# Shaping a minibinder for a DUF4365 protein

Our target is a DUF4365 domain-containing protein from Flavobacteriaceae.

Target sequence: MKNETLQLIEFVTSELSKAGFTIAPDTNRVAGLDFLITAPTGKTSELQLRSIQVEDEESIKIQKLDYGQVAGHRFLGLVTVIEDAPRAFYIIPSATFTTADNVIFFEHTMEMMPHLSHWELKVFTGAIPKLAQYEISNFYKI

Starting binder: MSPEERTADVLLDILDLFEEKGLLTEEKFPNLPAFKKILRALRAGEVKGFQEVVDAMTDEEARQLERFLKQLGNDPEFQALVARAQ

The two are predicted to dock like this:
Amino acid sequence: MKNETLQLIEFVTSELSKAGFTIAPDTNRVAGLDFLITAPTGKTSELQLRSIQVEDEESIKIQKLDYGQVAGHRFLGLVTVIEDAPRAFYIIPSATFTTADNVIFFEHTMEMMPHLSHWELKVFTGAIPKLAQYEISNFYKI
Amino acid sequence: MSPEERTADVLLDILDLFEEKGLLTEEKFPNLPAFKKILRALRAGEVKGFQEVVDAMTDEEARQLERFLKQLGNDPEFQALVARAQ
């Protein structure tokens, strides 16, 4: 496991723990960035992690077939990285991508080439205030 | 041949055919050479999955490809080719 991946997981675990959540690997997935998170209420959700190096990348892309179906219990965890250090953690409902705003959230459907179908999440300075609603302190509202 | 390799092979054949017919050009899809390079790497087993292909596309390239594929799906010659390949 790469040091960058370990650093990402440690950051997310710390942020979740501060909010009273627990985190465990999702043993139904083979990728190392798939987790089950449990809220203080006992509610369990699926969390898939992605990271973005803000100074080098403008967006992340999520292959639909790899992510799976949109569901109320399924979330994207986005970690922003600046100078190789994780800085912020956002918990985004998967349903957000199906209501694309074409500003931050984009959907690209390739019906004849479904392996190329994907969502895109753009991260830029102007997006940060909008992403703030997905900070963990707001997660109970999602 | 794995399903991923087979899919990449079919996609390359489709793209080559439509280039020959003048229906697909680098003017309309500027990253077409890079897209084909990644598909060739997938066909050869050098790339493990389609996430890398998706990561290589810009927003505009994805929209252009989506538009092109909708046009292609409505083309009777293409529909006949797909039917014969099945």

Every structure and every effect on binding that follows is a computed prediction, not a measurement.

## Along the target's strands

We begin with serine in place of Asp59, on the binder's fourth helix. The aspartate forms a salt bridge with the target's Lys122 but also sits near its negatively charged Glu120. The predicted effect on binding is favorable. Serine hydrogen-bonds to both residues, so it probably removes a repulsion while keeping a polar link. This becomes our baseline, the best design so far, on which the next change is made.

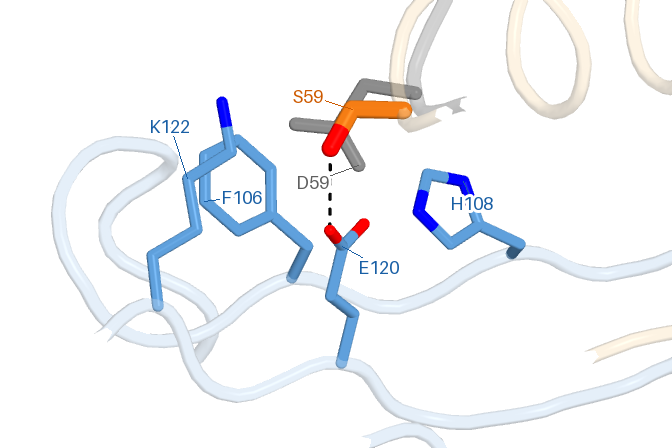
Serine (orange) in place of Asp59 (gray), with target Phe106, His108, Glu120 and Lys122 in blue. Here and below, any dashes link polar atoms that lie close in one sampled model; the text follows the consensus of the predictions, so the two can differ.

Next comes phenylalanine in place of Val54, a third-helix residue nestled against the target's Lys61, Leu116 and His118. Predicted affinity decreases relative to the baseline. The ring keeps those partners and reaches target Gln63, but the binder shifts, and its Ser59 loses the bond to target Glu120. The ring may be too bulky for the original fit.

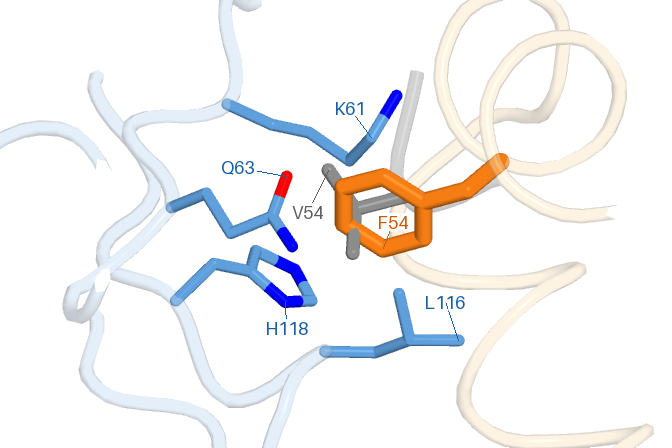
Phenylalanine in place of Val54, among target Lys61, Gln63, Leu116 and His118.

## Around the target's short helix and methionine loop

Now take glutamate in place of Phe50, whose ring extends from the third helix onto the target's His115 and Leu116. The binder bearing it is predicted to underperform the baseline. Glutamate touches the same pair, but a charged group is probably a poor substitute for a broad, nonpolar face.

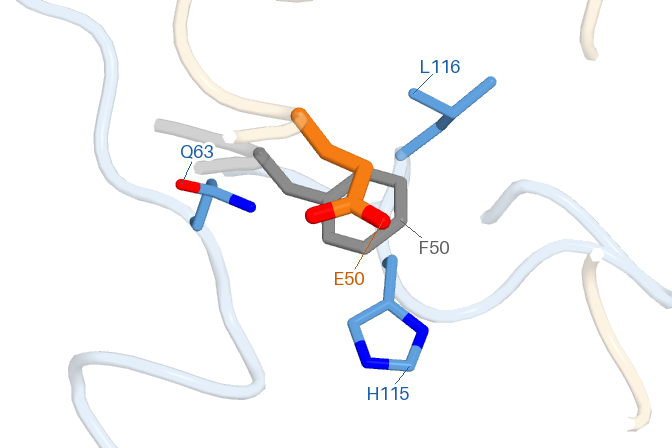
Glutamate in place of Phe50, near target Gln63, His115 and Leu116.

On the fourth helix, we try arginine in place of Glu66. The glutamate lies along the target's His108, Thr109 and Met110, and hydrogen-bonds to the Thr109 backbone. The prediction is strongly unfavorable. No reliable bound arrangement emerges, so we can only suspect that reversing the charge upsets this polar contact.

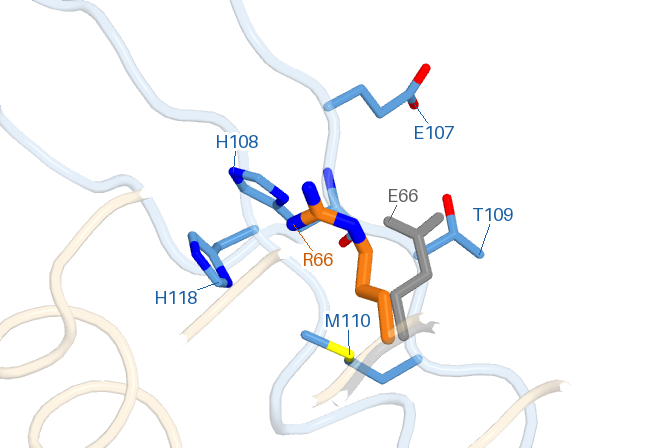
Arginine in place of Glu66, overlaid on the earlier pose beside target His108, Thr109 and Met110.

What about leucine in place of Glu66, facing those same target residues? Computed affinity falls far below the baseline. Again the binder cannot be placed with confidence. Since leucine is neutral, the shared problem may be the loss of the carboxylate.

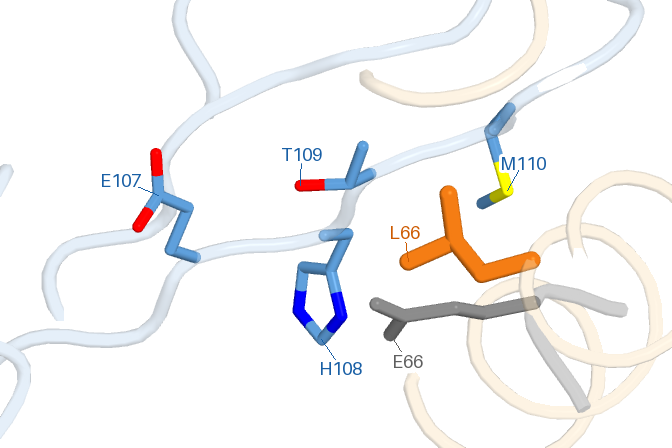
Leucine in place of Glu66, overlaid on the earlier pose beside target Glu107 through Met110.

Over on the fifth helix, we have isoleucine in place of Phe78, which rests on the target's Met112. This binder outperforms the baseline in the prediction. Isoleucine still meets Met112, the binder's Val82 joins it there, and the binder's Leu11 reaches target Leu116, although a few other contacts lapse. Perhaps the smaller side chain lets the helices settle more comfortably. We carry Ile78 forward with Ser59.

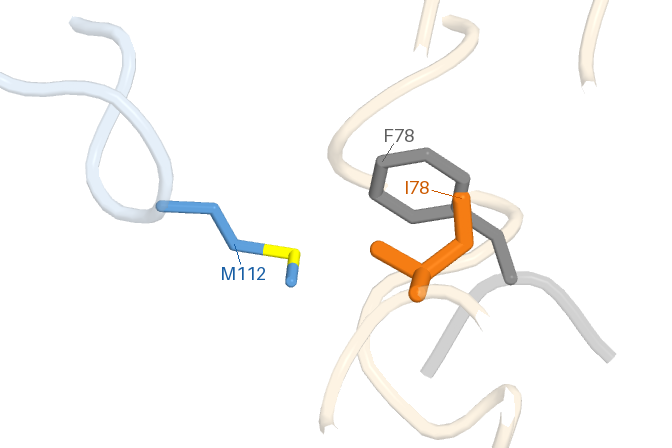
Isoleucine in place of Phe78 beside target Met112, with the old binder overlaid on the new pose.

## The binder's first and third helices

Consider arginine in place of Phe50, the ring covering the target's His115 and Leu116. The modelled effect on binding is strongly unfavorable. Arginine hydrogen-bonds to His115, but neither it nor the binder's Leu11 now touches Leu116. The new bond apparently cannot repay the lost nonpolar packing.

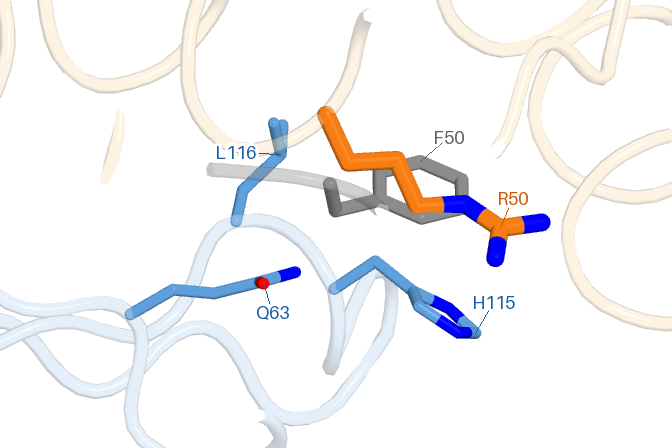
Arginine in place of Phe50, near target Gln63, His115 and Leu116.

One residue along, we put glutamate in place of Gln51, which hydrogen-bonds to the target's backbone at Lys61 and Gln63. Expected affinity drops relative to the baseline. Glutamate still touches Gln63, but the bonds are gone, and its charge sits near the target's Asp66. An amide can both donate and accept hydrogen bonds, whereas a carboxylate only accepts, and that difference probably compounds the repulsion.

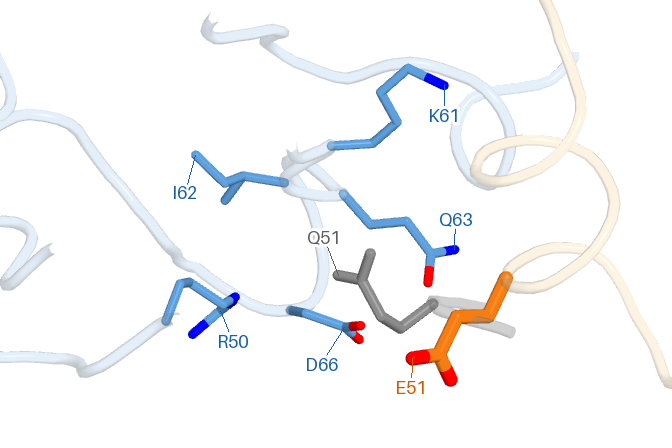
Glutamate in place of Gln51, with target Arg50, Lys61, Ile62, Gln63 and Asp66.

On the first helix, the change is alanine in place of Ile14, which leans on the target's Met113. The alanine binder is predicted to do worse than the baseline. Its methyl group makes no lasting contact with the target, which suggests that this position needs a longer nonpolar side chain.

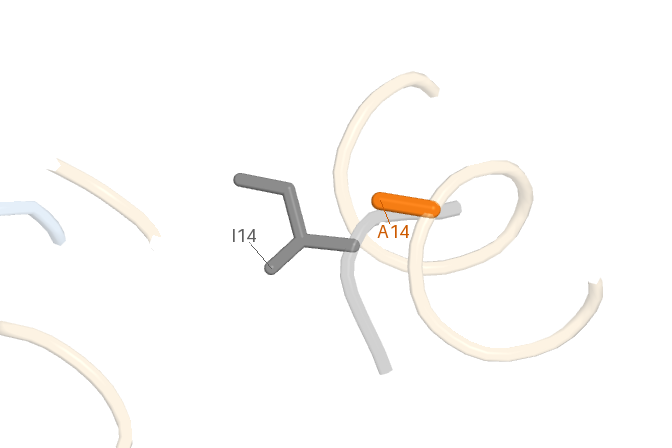
Alanine in place of Ile14, with the old binder overlaid on the new pose and no target residue close enough to draw.

We return to phenylalanine in place of Val54, now with Ile78 in the binder. The valine still sits against the target's Lys61, Leu116 and His118. The prediction is very unfavorable. Once more the ring reaches target Gln63 and the binder moves, this time breaking the bond from its Gln51 to the target's Lys61 backbone. Both trials point toward limited room here.

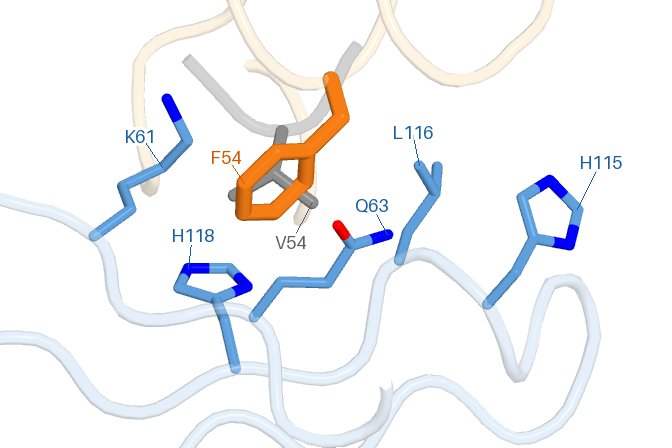
Phenylalanine in place of Val54, among target Lys61, Gln63, His115, Leu116 and His118.

Now for glutamine in place of Phe50, again over the target's His115 and Leu116. Predicted affinity decreases sharply from the baseline. Glutamine keeps only His115, and the binder's Leu11 also lets go of Leu116. Acidic, basic and neutral polar replacements have all fared worse, so the ring's nonpolar surface seems to be what counts.

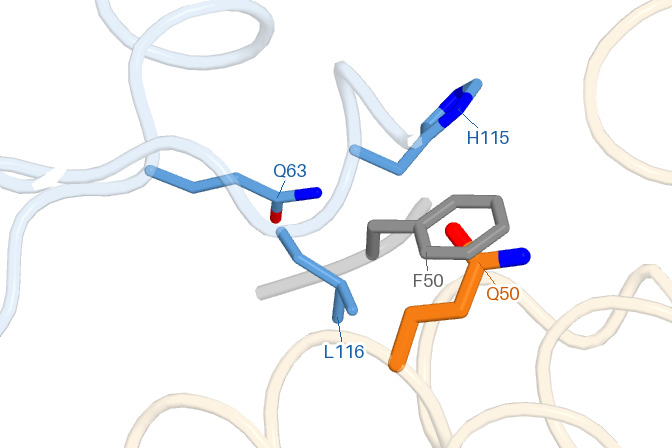
Glutamine in place of Phe50, near target Gln63, His115 and Leu116.

## Where the fourth helix meets the loop

Here we try aspartate in place of Glu66, which in this baseline touches the target's Thr109 and Met110. The binder bearing it is expected to perform like the baseline. Aspartate hydrogen-bonds to the target's backbone at Glu111, Met112 and Met113, while the binder's Leu65 and Leu69 come away from Met110. The gains and losses may cancel, and we keep Glu66.

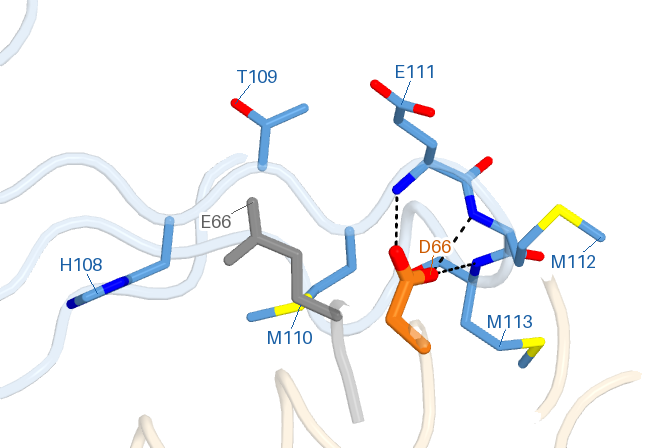
Aspartate in place of Glu66, along target His108 through Met113.

Next door is aspartate in place of Leu65, a residue that presses on the target's Met110. The computed effect is strongly unfavorable. There is no trustworthy bound structure to inspect, but trading a greasy contact for a charge beside methionine is plausibly costly.

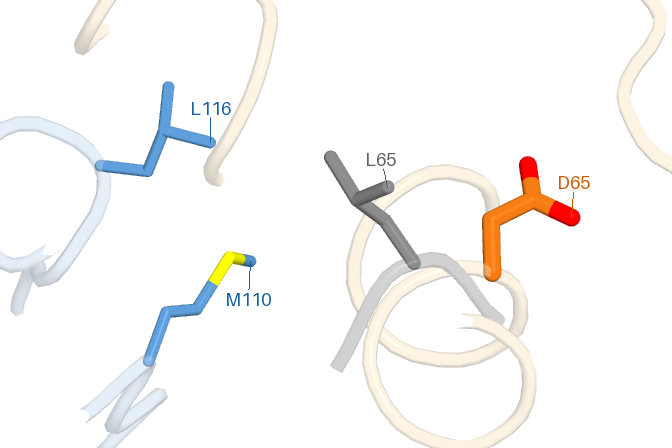
Aspartate in place of Leu65, overlaid on the earlier pose near target Met110 and Leu116.

Then comes lysine in place of Glu66, the neighbor of target Thr109 and Met110. Modelled affinity ends up far below the baseline. The binder's placement is uncertain, so contacts cannot tell us why. Still, only aspartate has been tolerated here, which suggests a need for an acid.

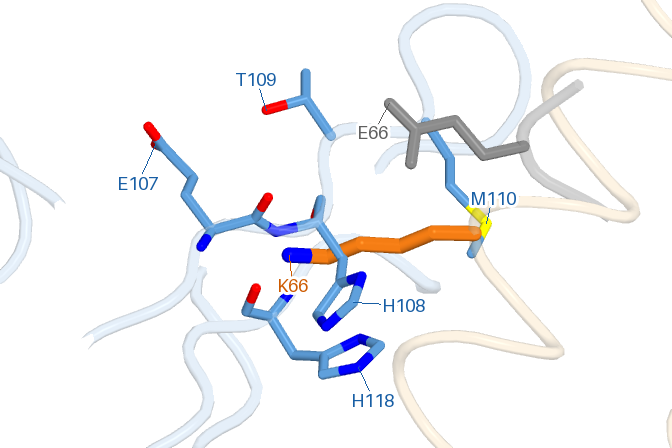
Lysine in place of Glu66, overlaid on the earlier pose beside target His108, Thr109 and Met110.

A helical turn farther on, take isoleucine in place of Leu69, which touches the target's Met110 and Met113. This binder is predicted to fall short of the baseline. Isoleucine keeps both partners and adds target Met112, so the contacts do not explain the loss. One possibility is that branching near the backbone suits this helix less well.

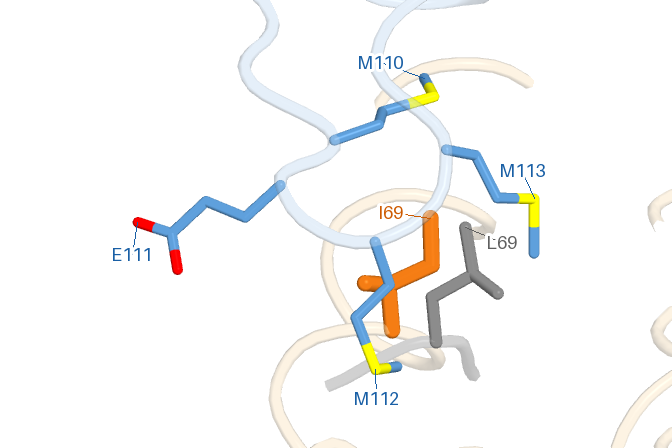
Isoleucine in place of Leu69, beside target Met110 through Met113.

And glutamate in place of Leu69, against those same two target methionines? The predicted effect on binding is favorable. Glutamate lies along the target's loop from Met110 to Met113 and hydrogen-bonds to the backbone of Glu111, Met112 and Met113. Remember that even a loop rich in greasy side chains has a polar backbone. Glutamate probably serves both, packing with its carbon stem while its carboxylate accepts bonds from backbone NH groups. Glu69 joins Ser59 and Ile78 in the baseline.

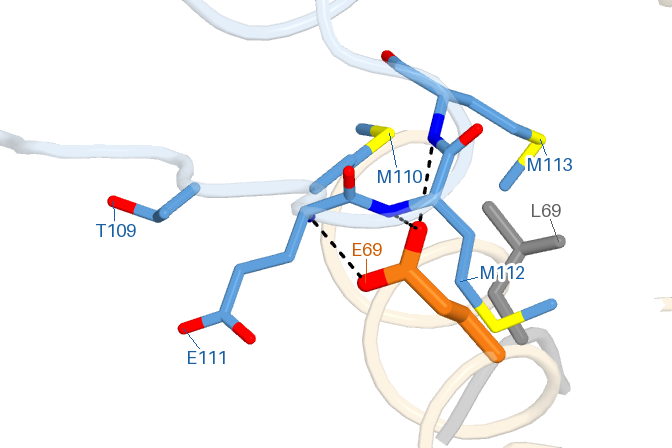
Glutamate in place of Leu69, beside target Thr109 through Met113.

## Around the margins of the interface

On the second helix, we try glutamate in place of Ala34, which has no stable contact with the target. Predicted affinity matches the baseline. Glutamate finds no partner either, which is probably why it matters little. Ala34 stays.

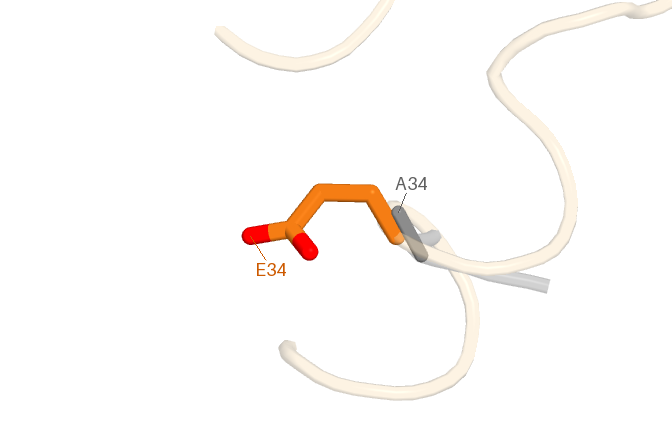
Glutamate in place of Ala34, with no target residue close enough to draw.

Now alanine in place of Glu20, a first-helix residue without a regular target partner. This binder is expected to perform like the baseline. Alanine also stays clear of the target, so the charge here seems unimportant to the interface. We keep Glu20.

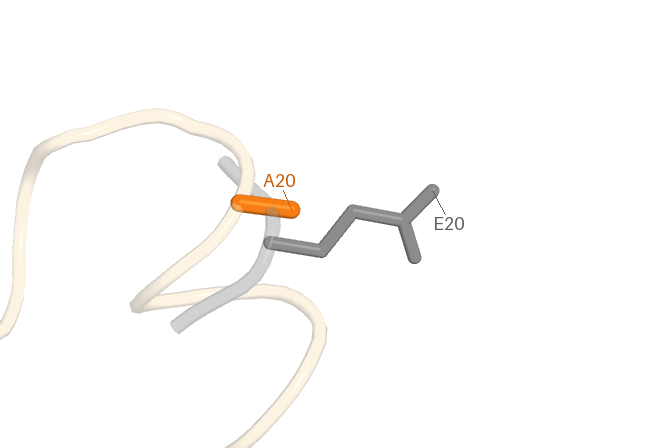
Alanine in place of Glu20, with no target residue near enough to show.

Back on the fourth helix, we have aspartate in place of Glu61, which makes no persistent contact with the target. The prediction shows essentially no effect. Aspartate makes none either, and the contacts that come and go elsewhere seem to balance. Glu61 remains.

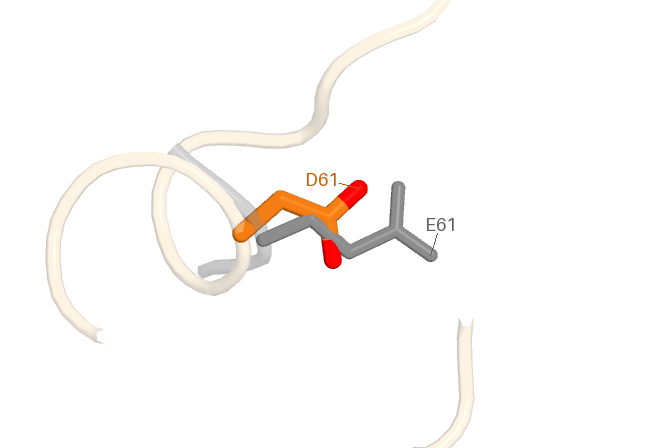
Aspartate in place of Glu61, with no target residue within drawing range.

## What this target wants

The best design overall carries serine in place of Asp59, glutamate in place of Leu69 and isoleucine in place of Phe78. It is predicted to bind far better than the start, with a confidently modelled interface.

Final binder: MSPEERTADVLLDILDLFEEKGLLTEEKFPNLPAFKKILRALRAGEVKGFQEVVDAMTSEEARQLERFEKQLGNDPEIQALVARAQ

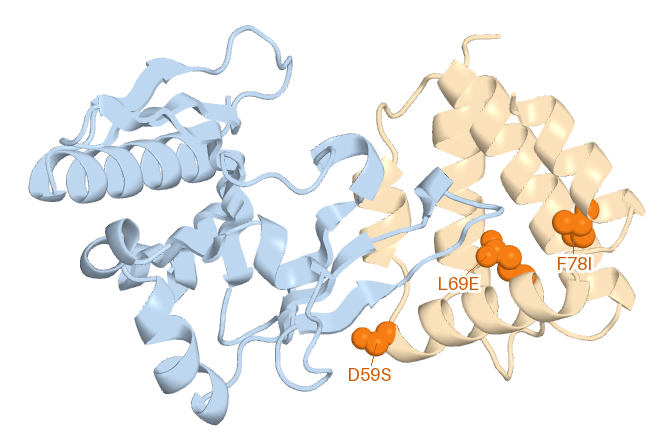
The whole final complex, with the target pale blue, the binder pale orange and the side chains that differ from the start as orange spheres.

So what should you take away? At the target's methionine loop, the predictions favor acids surrounded by nonpolar packing. On the binder, that means glutamate at 69 to meet the loop's backbone, and glutamate or aspartate at 66. Around them, binder Leu65 covers target Met110, binder Ile78 and Val82 cover Met112, and binder Leu11, Ile14 and Phe18 cover Met113.

Along the target's strands and short helix, the predictions favor a binder with phenylalanine at 50, glutamine at 51 for backbone hydrogen bonds, a compact valine at 54, and a small, neutral serine at 59.

They argue against polar residues at binder position 50, a bulky ring at 54, trimming Ile14, an acid at 51, 59 or 65, and giving up the acid at 66.